# Reviewing an antibody Fv against a bacterial ArsR-family transcriptional regulator

The starting design is a 229-residue antibody Fv that sits across the strands and neighbouring helices of a bacterial transcriptional regulator of the ArsR family. All structures and binding effects here are model predictions, and experiments might show something different.

Target sequence: MHRAQASTDVFRAIADPTRRAILDRLRAGPANAGALAANFRSSRPSISKHLQVLRKARLVIDTRVGRERVYAVDPVPLQSVAGWLEGYRAFWQASLIKLKRNLEGT

Starting design: VH: EVQLVQSGAEVKKPGASVKVSCKASGYTSTLNQHHWVRQAPGQGLEWIGGIILAFDRLIYRRKFQGRVTMTADTSTSTVYMELSSLRSEDTAVYYCARAESFESIYWGQGTLVTVSS VL: DVQVTQSPSSLSASVGDRVTITCRSSQSLLDSDGYNDLSWYLHKPGKAPQLLIYEASTRASGVPDRFSGSGSGTDFTLTISSLQPEDFATYYCMQDYSDPWTFGQGTKVEIK

Co-folded model of the target and the binder:
């Protein structure tokens, strides 16, 4: 298995704000590329390109429903992003404590 | 490194039922597609049906409708296929398959089901 | 149901030969997202099927470069550019354009 070679890095896939918005929409339920294109006022080829990047990162899966290819989010690969961000949580908490103390000093 | 392990070979009489299990190990996603395919002696591959948990979709090939039941136990990462009212022509090797993405499909080792009187 | 039909049903070839197998669908497999929903599998007795090509022309991970797929719509081809001893198997095309999945009848490739 070539997991690292066969998939696009999750961080690269979610760097684009449109791809993050697509994932957010798919959290509410599955959709085909046409429905996503209408939702984001984008062309169908543009949305299909984004979906290809998300598929390679394993952030979406697809299946046949009737005559349409329908996409759903798979949030499992996002656990690597969450884990990476967790390393920064203590830093952000410390910075917020300092800001809180400064604001309360008045 | 997903591995699919199927239950062992079965010998059944006509009219009986068989339940074949397929357990996945390694990385597991609840959104995966699970399919069953069989090959009768001297015949080609035949799709039986599939279950896709993410879409609440359960699809059986029409010729098996009413005789096949597919279920999943997500707590054990195991899917099942039960085929009832067995006939001699149901003698085949039954394969489970798990599609994780459009380029990644994993197959079980196969389960021989023999239906004889 | 969408039917797919392979040709030939069997062939004999020598190591190093170029082998071509065709698959014809009863209707177009080009979906609304621009994919041709046609796959090729290799199957050896006593082993699980192995995906070779998906979406008509894309090699699955770990599949040697000698395997290539082409075609669109209703007509598809699997080519093995230089047959190897391990390529003795039965090859199947399969469509997942619509339910149910349907397989071709298979092409048995025998090494001379």

Binder residues carry H: for the heavy chain or L: for the light chain, and target residues have no prefix. Numbering is sequential along each chain.

The light chain meets an arginine-rich surface with acidic side chains. In CDR-L1, L:Asp31 and L:Asp37 form salt bridges with Arg64 and Arg69, L:Asp33 pairs with Arg44, and L:Tyr35 hydrogen-bonds to Arg55. From CDR-L2, L:Glu55 bridges Arg55 and Arg69. On the heavy chain, H:Phe55 covers a less charged patch formed by Pro30, Thr63, Val70, Tyr71 and Ala72.

## Design 1: H:p.Leu31Trp/H:p.Tyr106Asp

According to the structural model, these edits leave binding essentially unaffected, so the starting design stays. In CDR-H1, H:Leu31 rests against Asp74, whereas the larger tryptophan lies on Pro30, Thr63 and Ala72. Neither side chain at H:106 holds a steady contact. The new packing brings no evident net benefit.

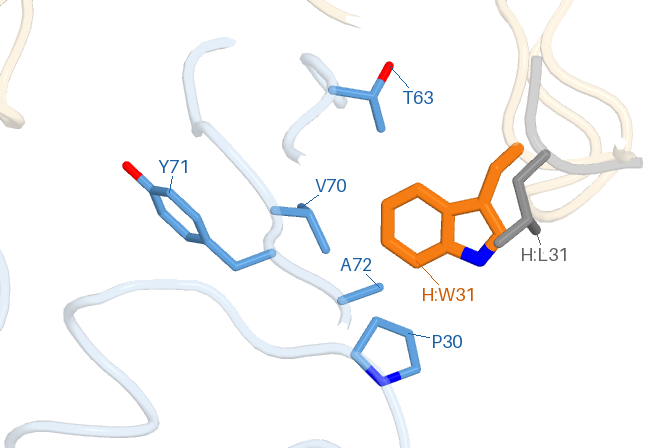
H:p.Leu31Trp is shown near Pro30, Thr63 and Ala72, with the old side chain gray, the new one orange and target residues blue. The close-ups each come from a single predicted structure, whose polar contacts are dashed; the text counts only contacts that most of the models share.

## Design 2: H:p.Ile52Leu/L:p.Asp31Gln

If the binder takes on these edits, its engagement will likely be severely impaired relative to the start. H:Ile52 only grazes Thr63, while L:Asp31 pairs with Arg64 and Arg69. The variant cannot be placed reliably, so its contacts are unknown. Neutral glutamine cannot replace those salt bridges, which makes the lost charge a plausible cause.

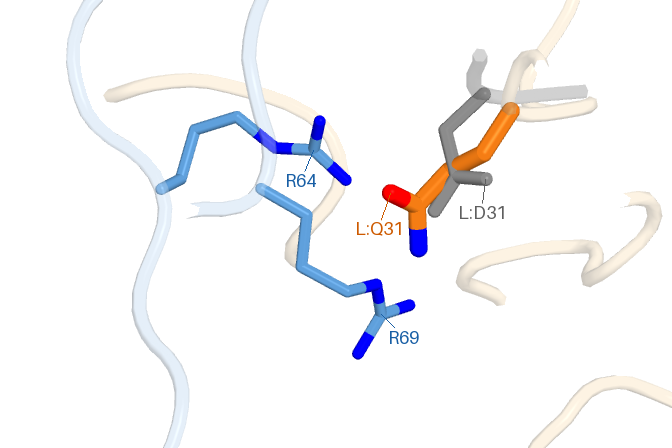
L:p.Asp31Gln is overlaid on the earlier pose beside Arg64 and Arg69.

## Design 3: H:p.Phe102Met/L:p.Trp101Tyr

After these edits, the binder shows a predicted gain in affinity and becomes the best design so far. In CDR-H3, H:Phe102 leans on Arg55; methionine instead lies along Asp62 and Thr63 and makes a backbone-to-backbone hydrogen bond with Asp62. In CDR-L3, L:Tyr101 meets Arg64, where tryptophan has no lasting contact.

H:Gln33 also moves its hydrogen bond from the Asp62 backbone to Thr63, and L:Glu55 ends up near the like-charged Asp62. Flexible methionine may let its loop settle against the strand, but either edit could supply the gain.

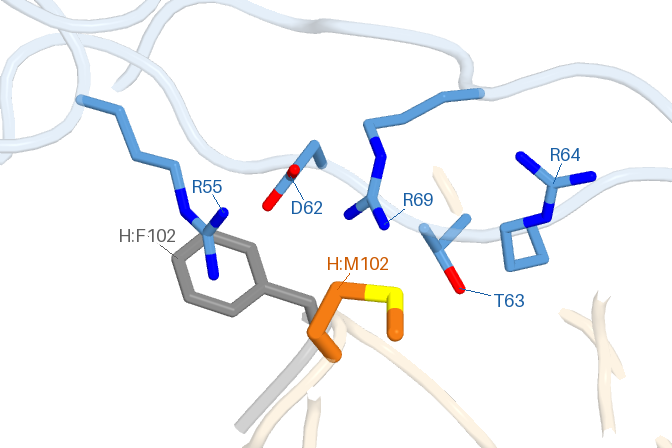
H:p.Phe102Met is shown in the new pose with Arg55, Asp62 and Thr63.

## Design 4: H:p.Thr30Ser/H:p.Met102Gly/L:p.Tyr35His/L:p.Tyr101Pro

With these edits in place, predicted binding is far weaker than for the best design so far, and no dependable pose emerges. H:Thr30 has no steady contact to lose. However, glycine removes the side chain lying on Asp62 and Thr63, histidine shortens the reach toward Arg55, and proline removes the ring beside Arg64. Any of these could contribute.

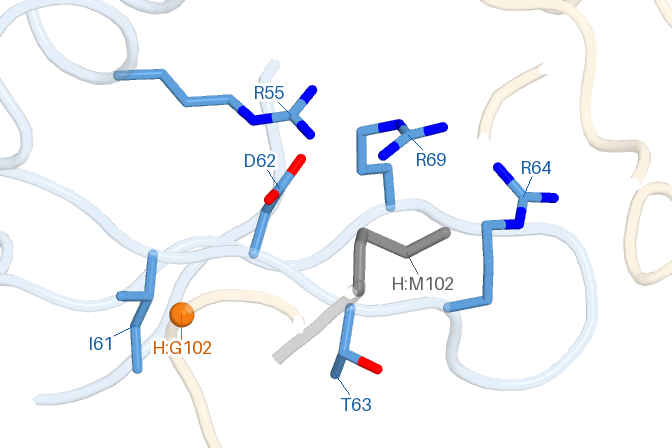
H:p.Met102Gly is overlaid on the earlier pose near Asp62, Thr63 and Arg64.

## Design 5: L:p.Ser32Glu/L:p.Tyr35Glu

In comparison to the best design so far, this binder shows a large computed loss of affinity, and its placement is uncertain. Before the edits, L:Ser32 hydrogen-bonds to Arg44 and L:Tyr35 lies against Arg55 and Arg69. Glutamate complements arginine in charge, so the result suggests that side-chain shape matters here too.

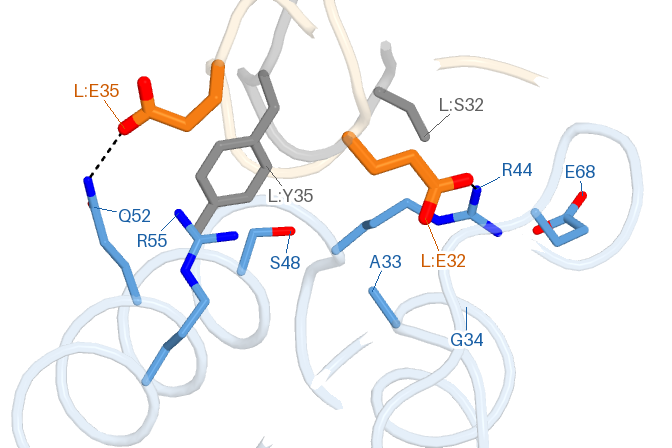
L:p.Ser32Glu/L:p.Tyr35Glu is shown with Arg44, Gln52, Arg55 and Glu68.

## Design 6: L:p.Asp31Val/L:p.Ser61Met

According to the model, these edits sharply decrease binding relative to design 3, leaving no trustworthy pose. L:Ser61 has no stable partner on the target. The likelier cause is again at L:31, where valine offers Arg64 and Arg69 no countercharge.

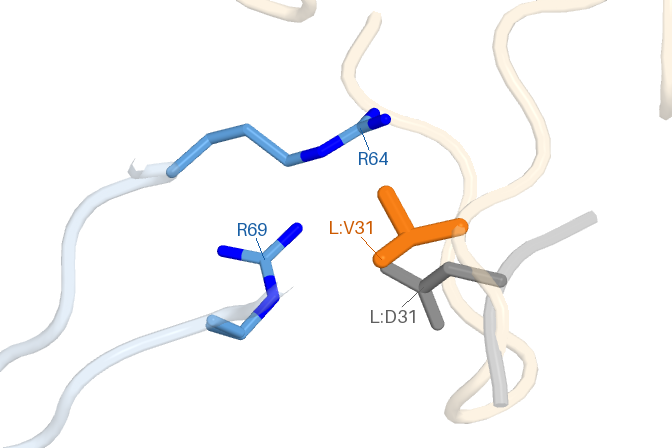
L:p.Asp31Val is shown beside Arg64 and Arg69.

## Design 7: L:p.Asp31Gly/L:p.Tyr35Phe

If design 3 takes on these edits, its engagement will likely be greatly impaired. Glycine removes the carboxylate facing Arg64 and Arg69, while phenylalanine keeps a ring but lacks the hydroxyl suited to bonding with Arg55. The model finds no convincing arrangement, and the two effects cannot be separated.

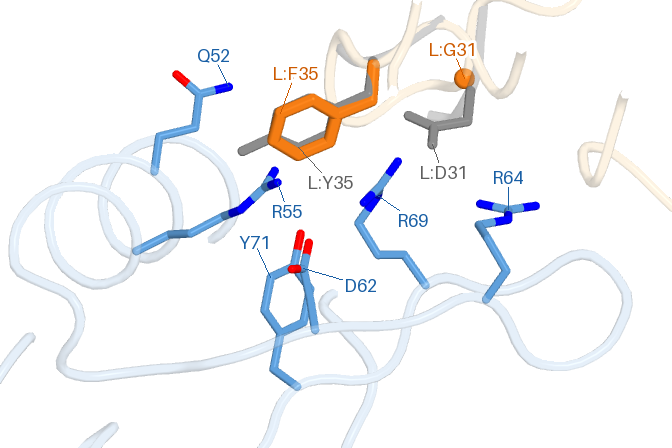
L:p.Asp31Gly/L:p.Tyr35Phe is overlaid on the earlier pose near Arg55, Arg64 and Arg69.

## Design 8: H:p.Ser101Phe/H:p.Met102Trp/L:p.Ser32Val/L:p.Tyr97Arg

After these edits, the binder is expected to lose affinity relative to the best design so far. The pose shifts. H:Phe101 keeps serine's contact with Ile61 and adds Arg58, but H:Trp102 gives up methionine's hold on the strand and merely brushes Arg55. L:Val32 touches Arg44 without serine's hydrogen bond. L:Arg97 trades a backbone bond to Arg64 for contact with Arg67, bringing positive charges together. Lost hydrogen bonds and repulsion may outweigh the added contacts.

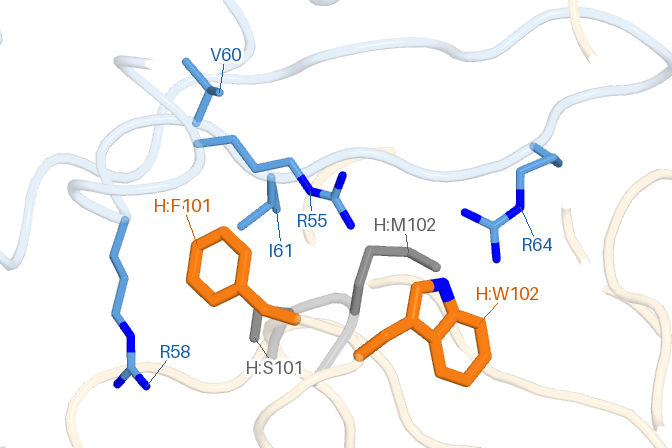
H:p.Ser101Phe/H:p.Met102Trp is shown in the new pose with Arg55, Arg58 and Ile61.

## Design 9: H:p.Arg57Met/L:p.Asp33Gln/L:p.Asp37Thr/L:p.Tyr97Asp

With these edits in place, modelled binding is much weaker than for the best design so far, and the pose is unresolved. Neutralising L:Asp33 and L:Asp37 removes partners for Arg44, Arg64 and Arg69, a probable cost. Replacing H:Arg57, which lies on Val65, or L:Tyr97, whose backbone bonds to Arg64, may add to it.

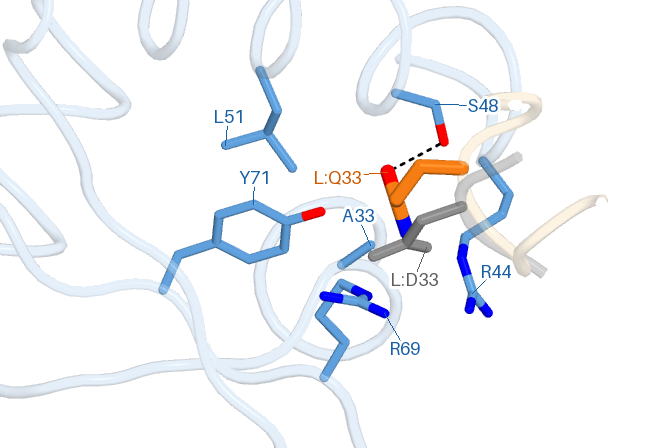
L:p.Asp33Gln is shown among Arg44, Ser48, Arg69 and Tyr71.

## Design 10: L:p.Asp33Asn/L:p.Asp99Asn

Compared with the best design so far, this binder shows a large predicted loss of affinity and cannot be positioned with confidence. L:Asp33 forms a salt bridge with Arg44 and hydrogen bonds with Ser48 and Tyr71, whereas L:Asp99 only skims Gly66. Asparagine nearly preserves shape, which points to charge, most plausibly at L:33.

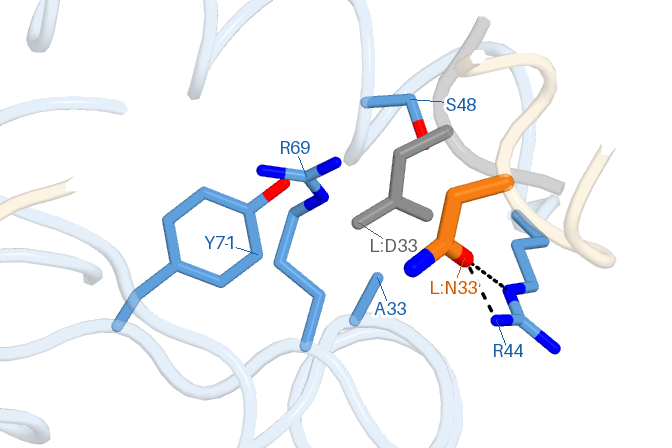
L:p.Asp33Asn is shown with Arg44, Ser48 and Tyr71.

## Design 11: H:p.Leu58Thr

According to the structural model, this edit increases binding over design 3, and it is carried forward. Neither leucine nor threonine at this CDR-H2 position steadily touches the target. Elsewhere, H:Leu31 gains contact with Val70 and L:Tyr101 with Gly66. The effect appears indirect, and the contacts do not reveal how it arises.

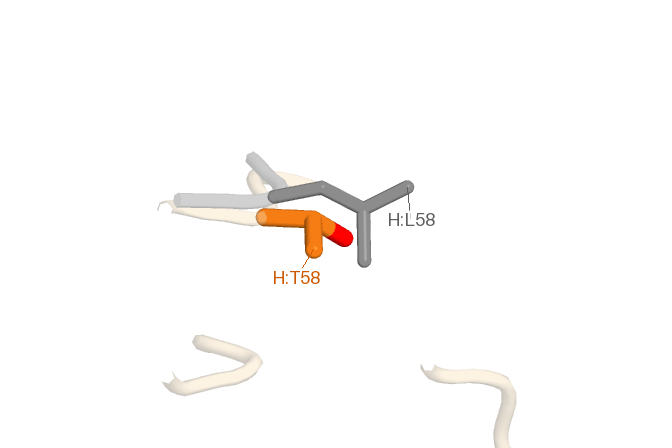
H:p.Leu58Thr is shown with no target residue close enough to draw.

## Design 12: H:p.Thr30Pro/H:p.His34Asp/H:p.Ala99Ile/L:p.Ser98Asp

If design 11 takes on these edits, its engagement will likely be enhanced, making this the best design so far. L:Ser98 hydrogen-bonds to Arg67, and aspartate turns that into a salt bridge, although light-chain contacts with Gly66 disappear. Positions H:30 and H:99 touch the target only lightly before and after, and H:34 stays without a steady contact. The new charge pair is an attractive explanation, but no design isolates it.

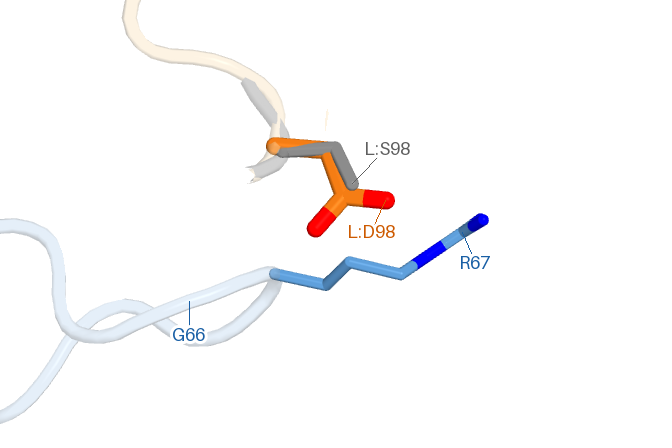
L:p.Ser98Asp is shown beside Gly66 and Arg67.

## Design 13: H:p.Leu31Arg

After this edit, the binder shows a predicted loss in affinity relative to the best design so far. By now H:Leu31 nestles among Pro30, Ile61 to Thr63 and Val70 to Ala72. Arginine makes only glancing contact with Pro30, Ala72 and Val73. A long, charged side chain apparently fits this largely nonpolar patch poorly.

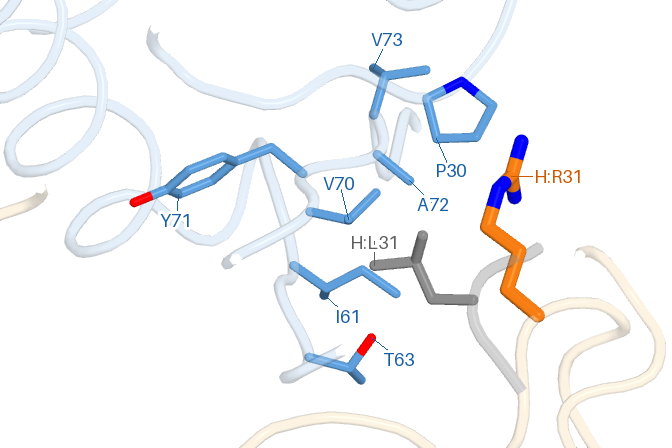
H:p.Leu31Arg is shown with Pro30, Ile61, Val70 and Ala72.

## Design 14: H:p.Ile52Phe/L:p.Tyr35Val

With these edits, computed affinity falls far below that of design 12. H:Phe52 keeps isoleucine's contact with Val65. L:Val35 still touches Arg69 but loses tyrosine's hydrogen bond and packing with Arg55. H:Arg57 also leaves Val65, and H:Met102 leaves Arg64. Losing Arg55 is a plausible cause, consistent with the other L:35 variants, though H:52 may contribute.

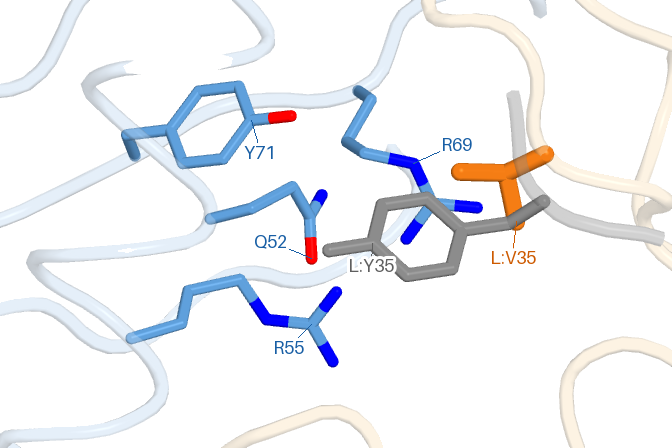
L:p.Tyr35Val is shown with Gln52, Arg55 and Arg69.

## Design 15: L:p.Ser32Lys/L:p.Tyr97Pro

According to the model, these edits decrease binding relative to the best design so far. L:Lys32 gains a salt bridge with Glu68 but replaces serine's hydrogen bond to Arg44 with a close approach of like charges. L:Pro97 retains the backbone bond to Arg64, while L:Asp96 loses its packing there and H:Arg57 leaves Val65. Repulsion and looser packing may both count.

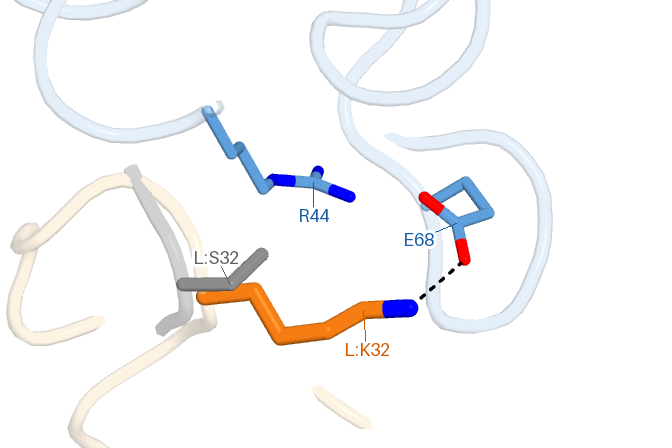
L:p.Ser32Lys is shown beside Arg44 and Glu68.

## Design 16: H:p.Ser29Asn/H:p.Ala54Ser/L:p.Ser32Gly/L:p.Asp96Asn

With these edits, predicted affinity stays about where it is for design 12, and they are not adopted. H:Asn29 meets Ile61 more fully than serine does, H:54 remains without a steady contact, and H:Leu31 loses Tyr71. L:Gly32 gives up the Arg44 hydrogen bond, and L:Asn96 keeps the backbone bond to Arg64 but not the packing. These losses seem tolerable, unless the edits offset each other.

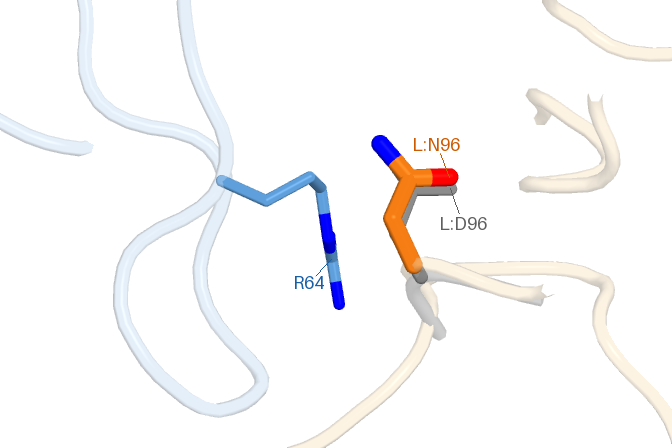
L:p.Asp96Asn is shown beside Arg64.

## The final design

Design 12 is the best overall, with predicted binding far better than the start. It carries H:p.Thr30Pro/H:p.His34Asp/H:p.Leu58Thr/H:p.Ala99Ile/H:p.Phe102Met/L:p.Ser98Asp/L:p.Trp101Tyr, and its interface is modelled with confidence.

Final design: VH: EVQLVQSGAEVKKPGASVKVSCKASGYTSPLNQDHWVRQAPGQGLEWIGGIILAFDRTIYRRKFQGRVTMTADTSTSTVYMELSSLRSEDTAVYYCARIESMESIYWGQGTLVTVSS VL: DVQVTQSPSSLSASVGDRVTITCRSSQSLLDSDGYNDLSWYLHKPGKAPQLLIYEASTRASGVPDRFSGSGSGTDFTLTISSLQPEDFATYYCMQDYDDPYTFGQGTKVEIK

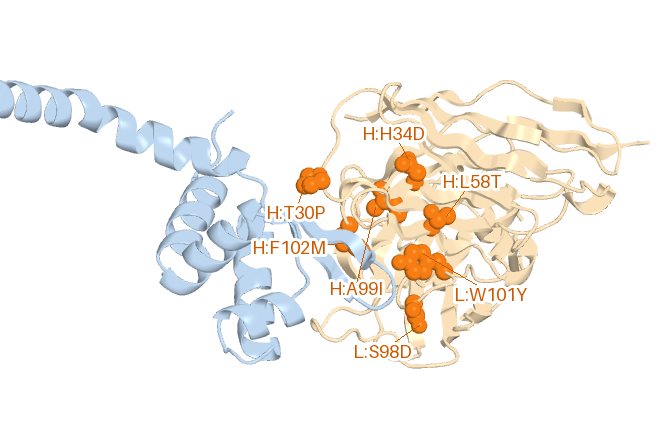
The final complex shows the target pale blue, the binder pale orange and side chains that differ from the start as orange spheres.

## What this target wants

The predictions favor precisely placed acids facing the target's arginines: L:Asp31 and L:Asp37 for Arg64 and Arg69, L:Asp33 for Arg44, L:Glu55 for Arg55 and Arg69, and L:Asp98 for Arg67. Among these acids, they favor tyrosine at L:35, offering both a ring and a hydroxyl to Arg55.

Along the strands, they favor nonpolar packing from H:Leu31 and H:Phe55 around Pro30 and Val70, from H:Ile52 on Val65, and from flexible H:Met102 along Asp62 to Arg64. Hydrogen bonds from H:Gln33 and the backbones of H:102, L:96 and L:97 complete the fit. Threonine is preferred to leucine at H:58, despite making no steady contact.

The predictions argue against neutralising the CDR-L1 aspartates, replacing L:Tyr35 even with an acid, enlarging L:Ser32, or placing glycine or tryptophan at H:102. Those cautions rest on combined edits, whereas the predicted penalty for arginine at H:31 comes from that edit alone.